Substitutions in a minibinder against UPF0102 protein HMPREF3189_00862

The target was the UPF0102 protein HMPREF3189_00862 from Bacillota.

Target sequence: MRNKKNLGDLGEELAAKFLEEKGYQILYRNFLGRGFELDIIAKKDDLICICEVKTRKSYSYGRAIEAIDTYKINSIIYGSQVFLNKFNLYNFQIRYDVIEVYPIEKKINHIENAFDLG

Starting binder sequence: QPPSVRDTGMTVELDGETYQVVPDKYSIYAAYKFRRAAKVKYLTKKGASKEEIAAAVAYIKRNYERLLARN

Backbone model:
Amino acid sequence: MRNKKNLGDLGEELAAKFLEEKGYQILYRNFLGRGFELDIIAKKDDLICICEVKTRKSYSYGRAIEAIDTYKINSIIYGSQVFLNKFNLYNFQIRYDVIEVYPIEKKINHIENAFDLG
Amino acid sequence: QPPSVRDTGMTVELDGETYQVVPDKYSIYAAYKFRRAAKVKYLTKKGASKEEIAAAVAYIKRNYERLLARN
């Protein structure tokens, strides 16, 4: 048994519920491979959304701008191609999102299109 | 300057706790900040000049301003 619900597990649970309430279908959670981890993969219409979940101790929109480093971005992009190939999902648009969860302030922030391929 | 935070009226419930969803205009701002920071970090790592970095930042900012004006 893992530790009782930690902030990371709570954040991912909230993000998945939030996406479902926004009309997304959750396709996969914690899709792991060599050199990547995709937190949540969700689908809505012709869109597949690769969502990175970040749980924040304290709220400040200024501090919420901390960048995802280039290794993580490249890892997510590569992992998304592995996922699309594995499940034959080639006819979808791909969007890379960040979902920030603030457990103390009880806020959730969905940052659509947080980064792109260029 | 980040926009002021206001409730959207949308909430998410989990385990008896209620979370407030941040309004869309703040997510547009947050995406801009992430893109800017990521681009600066990337270009710095690649040894780009100050002028190259400034140009990239200006481009990202212009796109943000266009998105904000439509919303």
């Amino acid at each position: 048994m893992r530790n009782k619900k930690n902030l990371g597990d709570l954040g991912e649970e909230l993000a998945a519920k939030f996406l479902e309430e926004k009309g997304y279908q959750i396709l996969y959670r914690n899709f792991l491979g060599r050199g990547f981890e995709l937190d949540i993969i969700a689908k809505k219409d012709d869109l597949i959304c690769i969502c990175e979940v970040k749980t924040r101790k304290s709220y400040s929109y200024g501090r919420a701008i901390e960048a995802i480093d280039t290794y993580k971005i490249n890892s997510i992009i590569y992992g998304s191609q592995v996922f699309l190939n594995k499940f034959n999902l080639y006819n979808f648009q791909i969007r890379y999102d960040v979902i920030e969860v603030y457990p103390i302030e009880k806020k959730i922030n969905h940052i659509e299109n947080a980064f792109d391929l260029g | 300057q980040p926009p002021s935070v206001r409730d959207t009226g949308m909430t998410v419930e989990l385990d008896g706790e209620t979370y407030q969803v941040v309004p869309d205009k703040y997510s547009i701002y947050a995406a801009y900040k992430f893109r800017r920071a990521a681009k600066v970090k990337y270009l710095t790592k690649k040894g780009a000049s100050k002028e190259e970095i400034a140009a990239a930042v200006a481009y990202i900012k212009r796109n943000y301003e266009r998105l904000l004006a439509r919303n």

All structures and effects on binding below were computed, not measured.

Step 1. Here Q20F and F34K together lowered predicted binding. Binder position 20 lay in the third strand and position 34 in the first helix. The pair traded a polar side chain for an aromatic one and an aromatic one for a charge. Neither this variant nor the starting binder could be placed reliably on the target, so no contacts explained the decline. The starting binder remained the parent sequence.

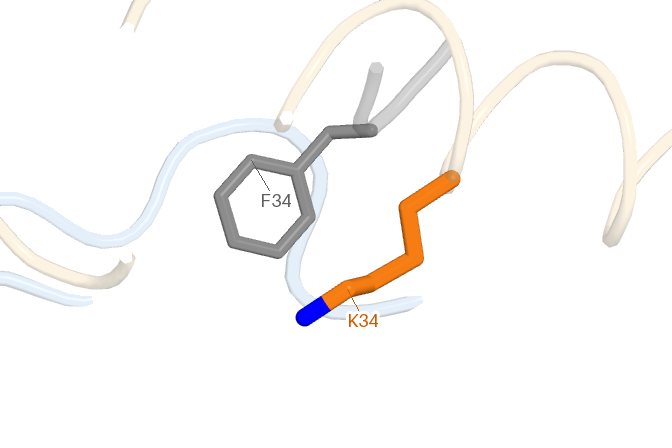
F34K, with no target residue near enough to draw; close-ups show the old side chain in gray, the new one in orange and target residues in blue. Only one of the repeated predictions is pictured each time, with dashes for its possible hydrogen bonds; the description keeps to bonds found in a majority of the models.

Step 2. A38R: predicted binding improved greatly over the parent sequence. With alanine at this first-helix position, the binder had no dependable placement. The arginine lay against target I73 and hydrogen-bonded to the backbone of target D116 and G118. Its long side chain ends in hydrogen-bond donors suited to backbone carbonyls, and probably anchored the helix in a way a methyl group could not. A38R was carried forward.

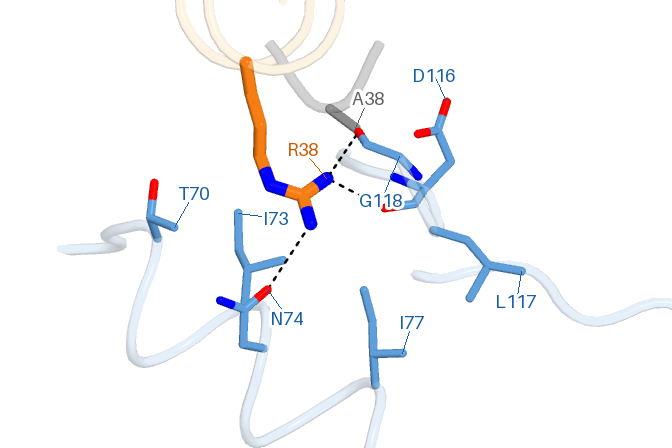
A38R with target T70, I73, N74, D116 and G118.

Step 3. R35E yielded a binder expected to grip the target far less firmly than the parent sequence. In the first helix, R35 had formed a salt bridge with target D116, rested on F115 and hydrogen-bonded to the N113 backbone. Glutamate kept no lasting contact. The binder also shifted, and its V12 and Y19 left target I108. Placing a negative charge near an aspartate probably turned attraction into repulsion. R35 was retained.

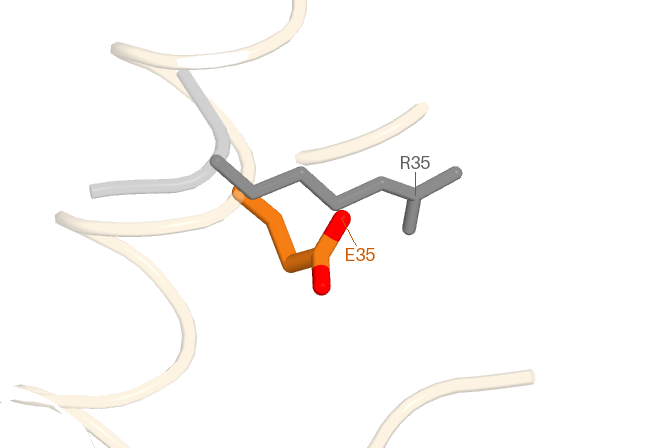
R35E, with no target residue near enough to draw.

Step 4. A31T and L67Y, applied together, gave a much looser binder in the prediction. In the first helix, A31 had touched target I65 and I111, whereas threonine touched I111 and A114. In the second helix, L67 had lain against target I111 and E112, whereas tyrosine hydrogen-bonded to the H110 backbone. Binder R66 also lost its salt bridge to target E112. A hydroxyl in a nonpolar patch or an oversized ring could have been responsible, but the two were not separated. Neither was kept.

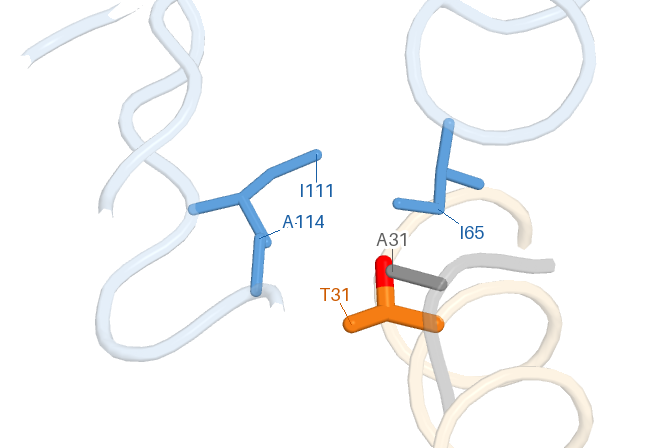
A31T with target I65, I111 and A114.

Step 5. Computed affinity following M10F turned out essentially unchanged. Both side chains at this binder loop position rested on target F18, E21 and K22. The patch seemed to accept either large nonpolar group, and the ring reached no new partner. The parent sequence kept M10.

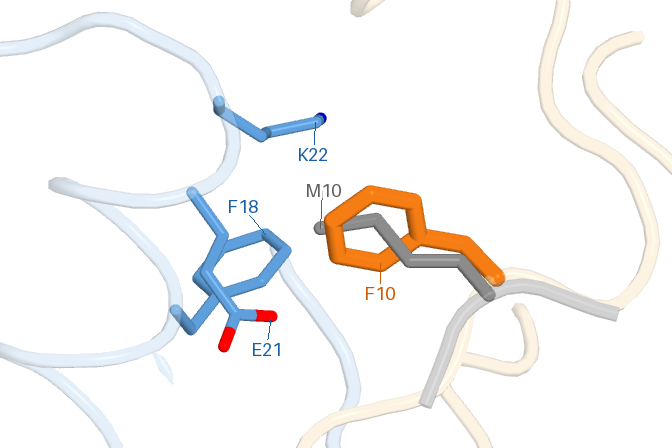
M10F with target F18, E21 and K22.

Step 6. For Y19F, the prediction was no real change from the parent sequence. In the third strand, Y19 had contacted target L14, K106 and I108. Phenylalanine kept these and added target V101, P103 and K107, without benefit. This suggested that the ring did the useful work and the hydroxyl was dispensable. Y19 stayed.

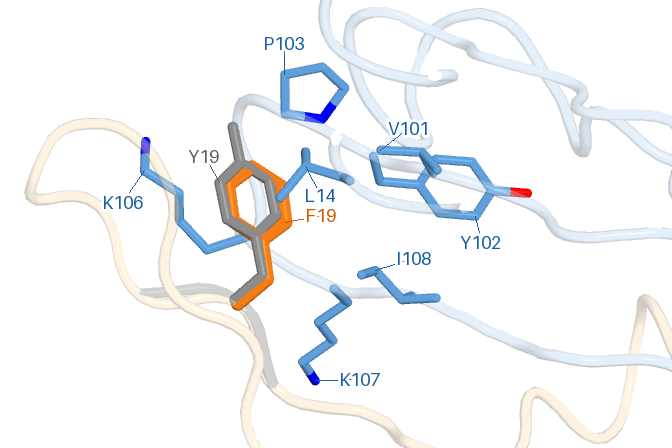
Y19F with target L14, V101, P103, K106, K107 and I108.

Step 7. Here R38L and K39R, neighbours in the first helix, sharply lowered predicted binding. Leucine still touched target I73 but could not make the arginine's hydrogen bonds to the D116 and G118 backbone. Binder K39 had formed a salt bridge with target D116 and touched G118, while R39 found no stable partner despite its equal charge. The binder shifted as well. Losing the polar hold on the target's C-terminal tail was a likely cause, although the cost could not be divided between the substitutions. Both were dropped.

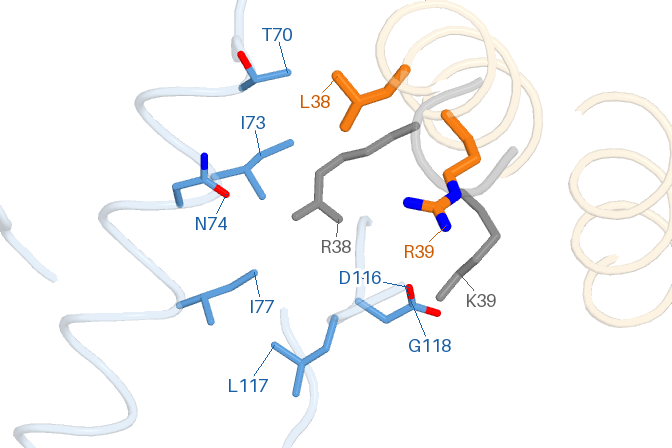
R38L and K39R with target I73, N74, D116, L117 and G118.

Step 8. L67N: modelled binding improved over the parent sequence. Leucine had lain against target I111 and E112. Asparagine kept the I111 contact and hydrogen-bonded to the E112 backbone. Binder I28 now reached target I111 and binder N63 bonded to the target N113 backbone, although binder A31 lost target I65 and binder R66 lost its salt bridge. A compact amide apparently suited this stretch of accessible backbone. L67N was carried forward.

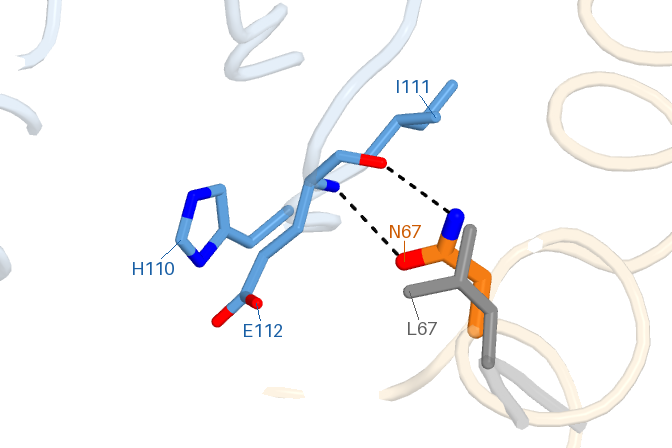
L67N with target H110, I111 and E112.

Step 9. P23L with F34A yielded a binder predicted to grip the target more firmly than the parent sequence. In the third strand, P23 had only grazed target Y59 and N109, and leucine only grazed N109. In the first helix, F34 had leaned on target I73, whereas alanine scarcely reached A67. These local contacts did not explain the gain. Elsewhere, binder Q1, P2 and S4 picked up target K107, Y59 and R63, respectively, while some hydrogen bonds were lost, including that from binder D24 to target Y102. The binder may have settled more favorably overall, but neither substitution could be credited alone. Both were carried forward.

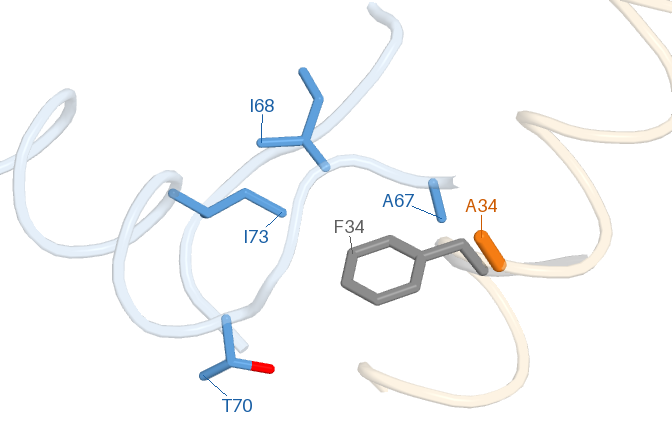
F34A with target A67, I68, T70 and I73.

Step 10. A31I, applied to this binder, gave predicted binding about equivalent to the parent sequence. Alanine had touched only target I111, and isoleucine also reached I65, V98 and A114. Meanwhile binder A30 lost target I65, and binder Y26 lost its hydrogen bond to the target R63 backbone. The nonpolar patch seemed to have room for a branched side chain, with the gains perhaps offset nearby. A31 stayed.

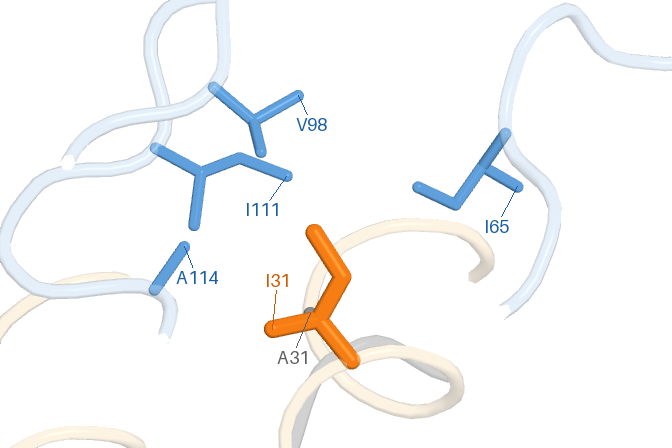
A31I with target I65, V98, I111 and A114.

Step 11. Predicted affinity following Y19E turned out far lower. The tyrosine had lain against target L14, K106 and I108, and with glutamate the binder could no longer be positioned with confidence. Since phenylalanine had been tolerated, the likely problem was replacing a ring with a charge on a largely nonpolar surface, even with a lysine nearby. Y19 was retained.

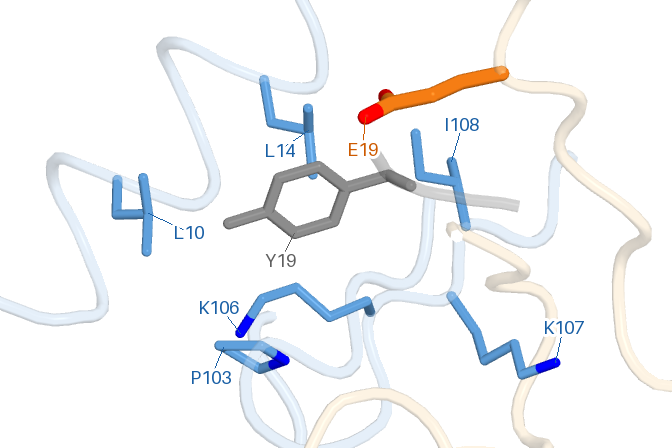
Y19E, overlaid on the parent sequence's pose, with target L10, L14, P103, K106 and I108.

Step 12. For D15T with V22I, the prediction was a regression from the parent sequence. Binder loop residue D15 had formed a salt bridge with target K5 while sitting near the like-charged E13, and threonine held no persistent contact. In the third strand, isoleucine matched V22, touching target K107 and N109 and pairing its backbone with I108. Binder N67 also lost target I111. The missing salt bridge was a plausible cause, but an effect of extra bulk at position 22 could not be excluded. Neither was kept.

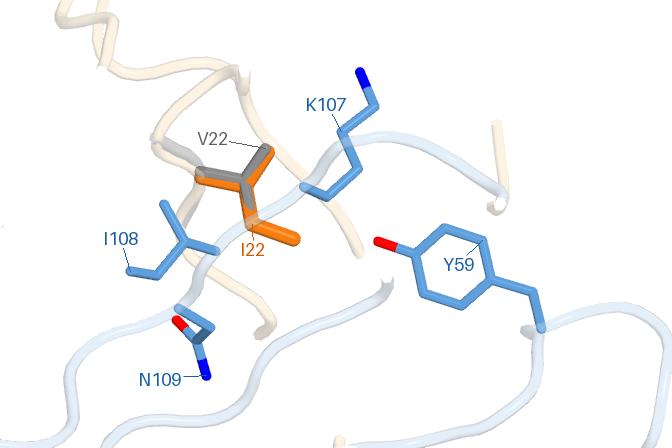
V22I with target Y59, K107, I108 and N109.

Step 13. Here V12Y and R35I greatly lowered computed binding. In the second strand, V12 had nestled among target L14, K17, F18 and I108. Tyrosine lay instead on target F18, E21 and K22, the very contacts that binder M10 lost, suggesting that the ring was too large for the valine's site. At binder position 35, isoleucine touched target I73 and F115 but lacked the D116 salt bridge and N113 backbone bond. Either change could have been costly, and both were dropped.

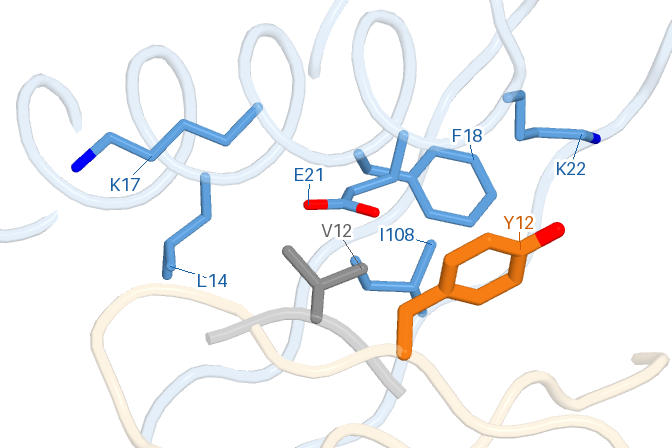
V12Y with target L14, K17, F18, E21, K22 and I108.

Step 14. E17A: predicted binding held about steady against the parent sequence. Both residues at this third-strand position touched target K106. The glutamate had formed no salt bridge there, so its charge probably contributed little. The parent sequence kept E17.

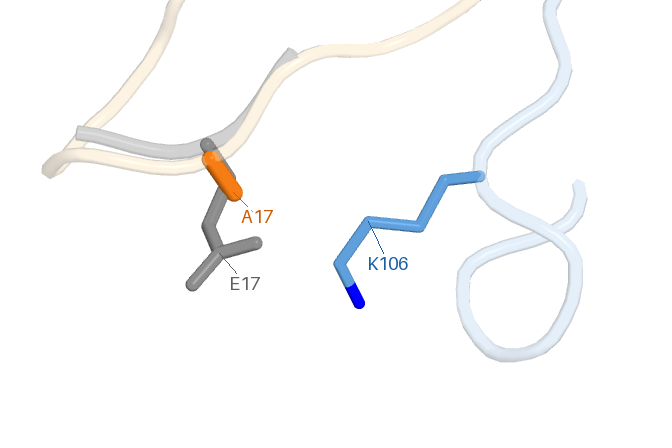
E17A with target K106.

Step 15. L23R with D24F yielded a binder expected to grip about as firmly as the parent sequence. In the third strand, L23 had hardly met the target, and arginine came near the like-charged target K22. Binder D24 had formed a salt bridge with target R63 but sat close to the acidic E100. Phenylalanine kept the backbone hydrogen bond to target N109 and lay against Y59, I65, Y102 and N109, while binder S4 and Y26 lost their hold on target R63. New packing may have balanced the lost polar contacts. Neither substitution was kept.

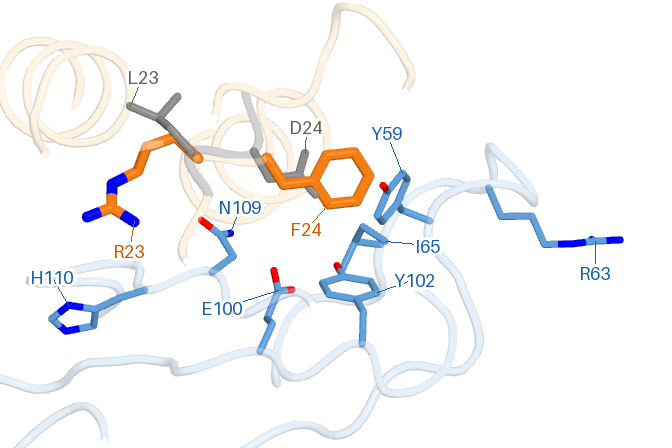
L23R and D24F with target Y59, R63, I65, E100, Y102 and N109.

Step 16. Y19F, applied to the updated parent sequence, gave a roughly equivalent binder in the prediction. Phenylalanine kept target L14 and K106, gained P103 and K107 and lost I108, while binder E17 gained a salt bridge to target K106. As in step 6, the hydroxyl appeared unimportant. Y19 stayed.

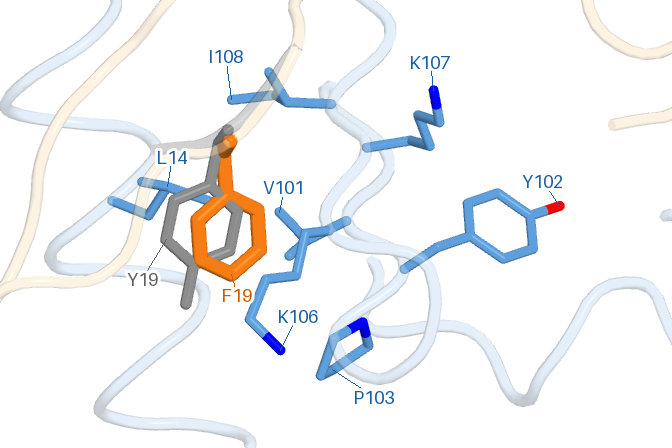
Y19F with target L14, P103, K106, K107 and I108.

The best design was the variant from step 9, carrying P23L, F34A, A38R and L67N. It had a confidently modelled interface and was predicted to bind far better than the start.

Final binder sequence: QPPSVRDTGMTVELDGETYQVVLDKYSIYAAYKARRARKVKYLTKKGASKEEIAAAVAYIKRNYERNLARN

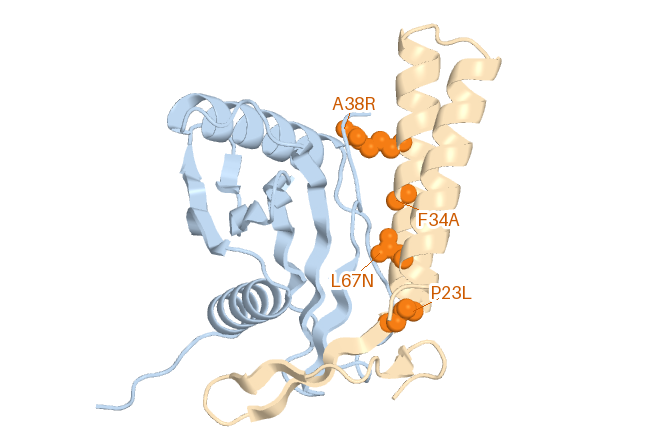
The final complex, with the target in pale blue, the binder in pale orange and side chains that differ from the start as orange spheres.

Overall, the predictions favored a basic first helix facing the target's C-terminal tail. Arginine at binder position 38, bonded to the backbone of target D116 and G118, gave the only large gain, and binder R35 and K39 paired with target D116. In the second helix, asparagine at position 67 was preferred to leucine beside the target E112 backbone. Binder L23 and A34 were favored as a pair, despite little direct contact.

Along the binder's strands, the favored design paired the backbone of positions 20, 22 and 24 with target K106, I108 and N109. It covered the surface around target L14, F18 and I108 with a small nonpolar residue at position 12, an aromatic ring at 19 and a large nonpolar residue at loop position 10. Phenylalanine at 10 or 19, isoleucine at 31 and alanine at 17 were tolerated without gain, so more contacts alone did not mean better predicted binding.

The clearest things to avoid were glutamate at binder position 19 or 35. On the less certain evidence of paired substitutions, the predictions also disfavored nonpolar replacements for R35 or R38, tyrosine at 12 or 67, and loss of the salt bridge from binder D15 to target K5.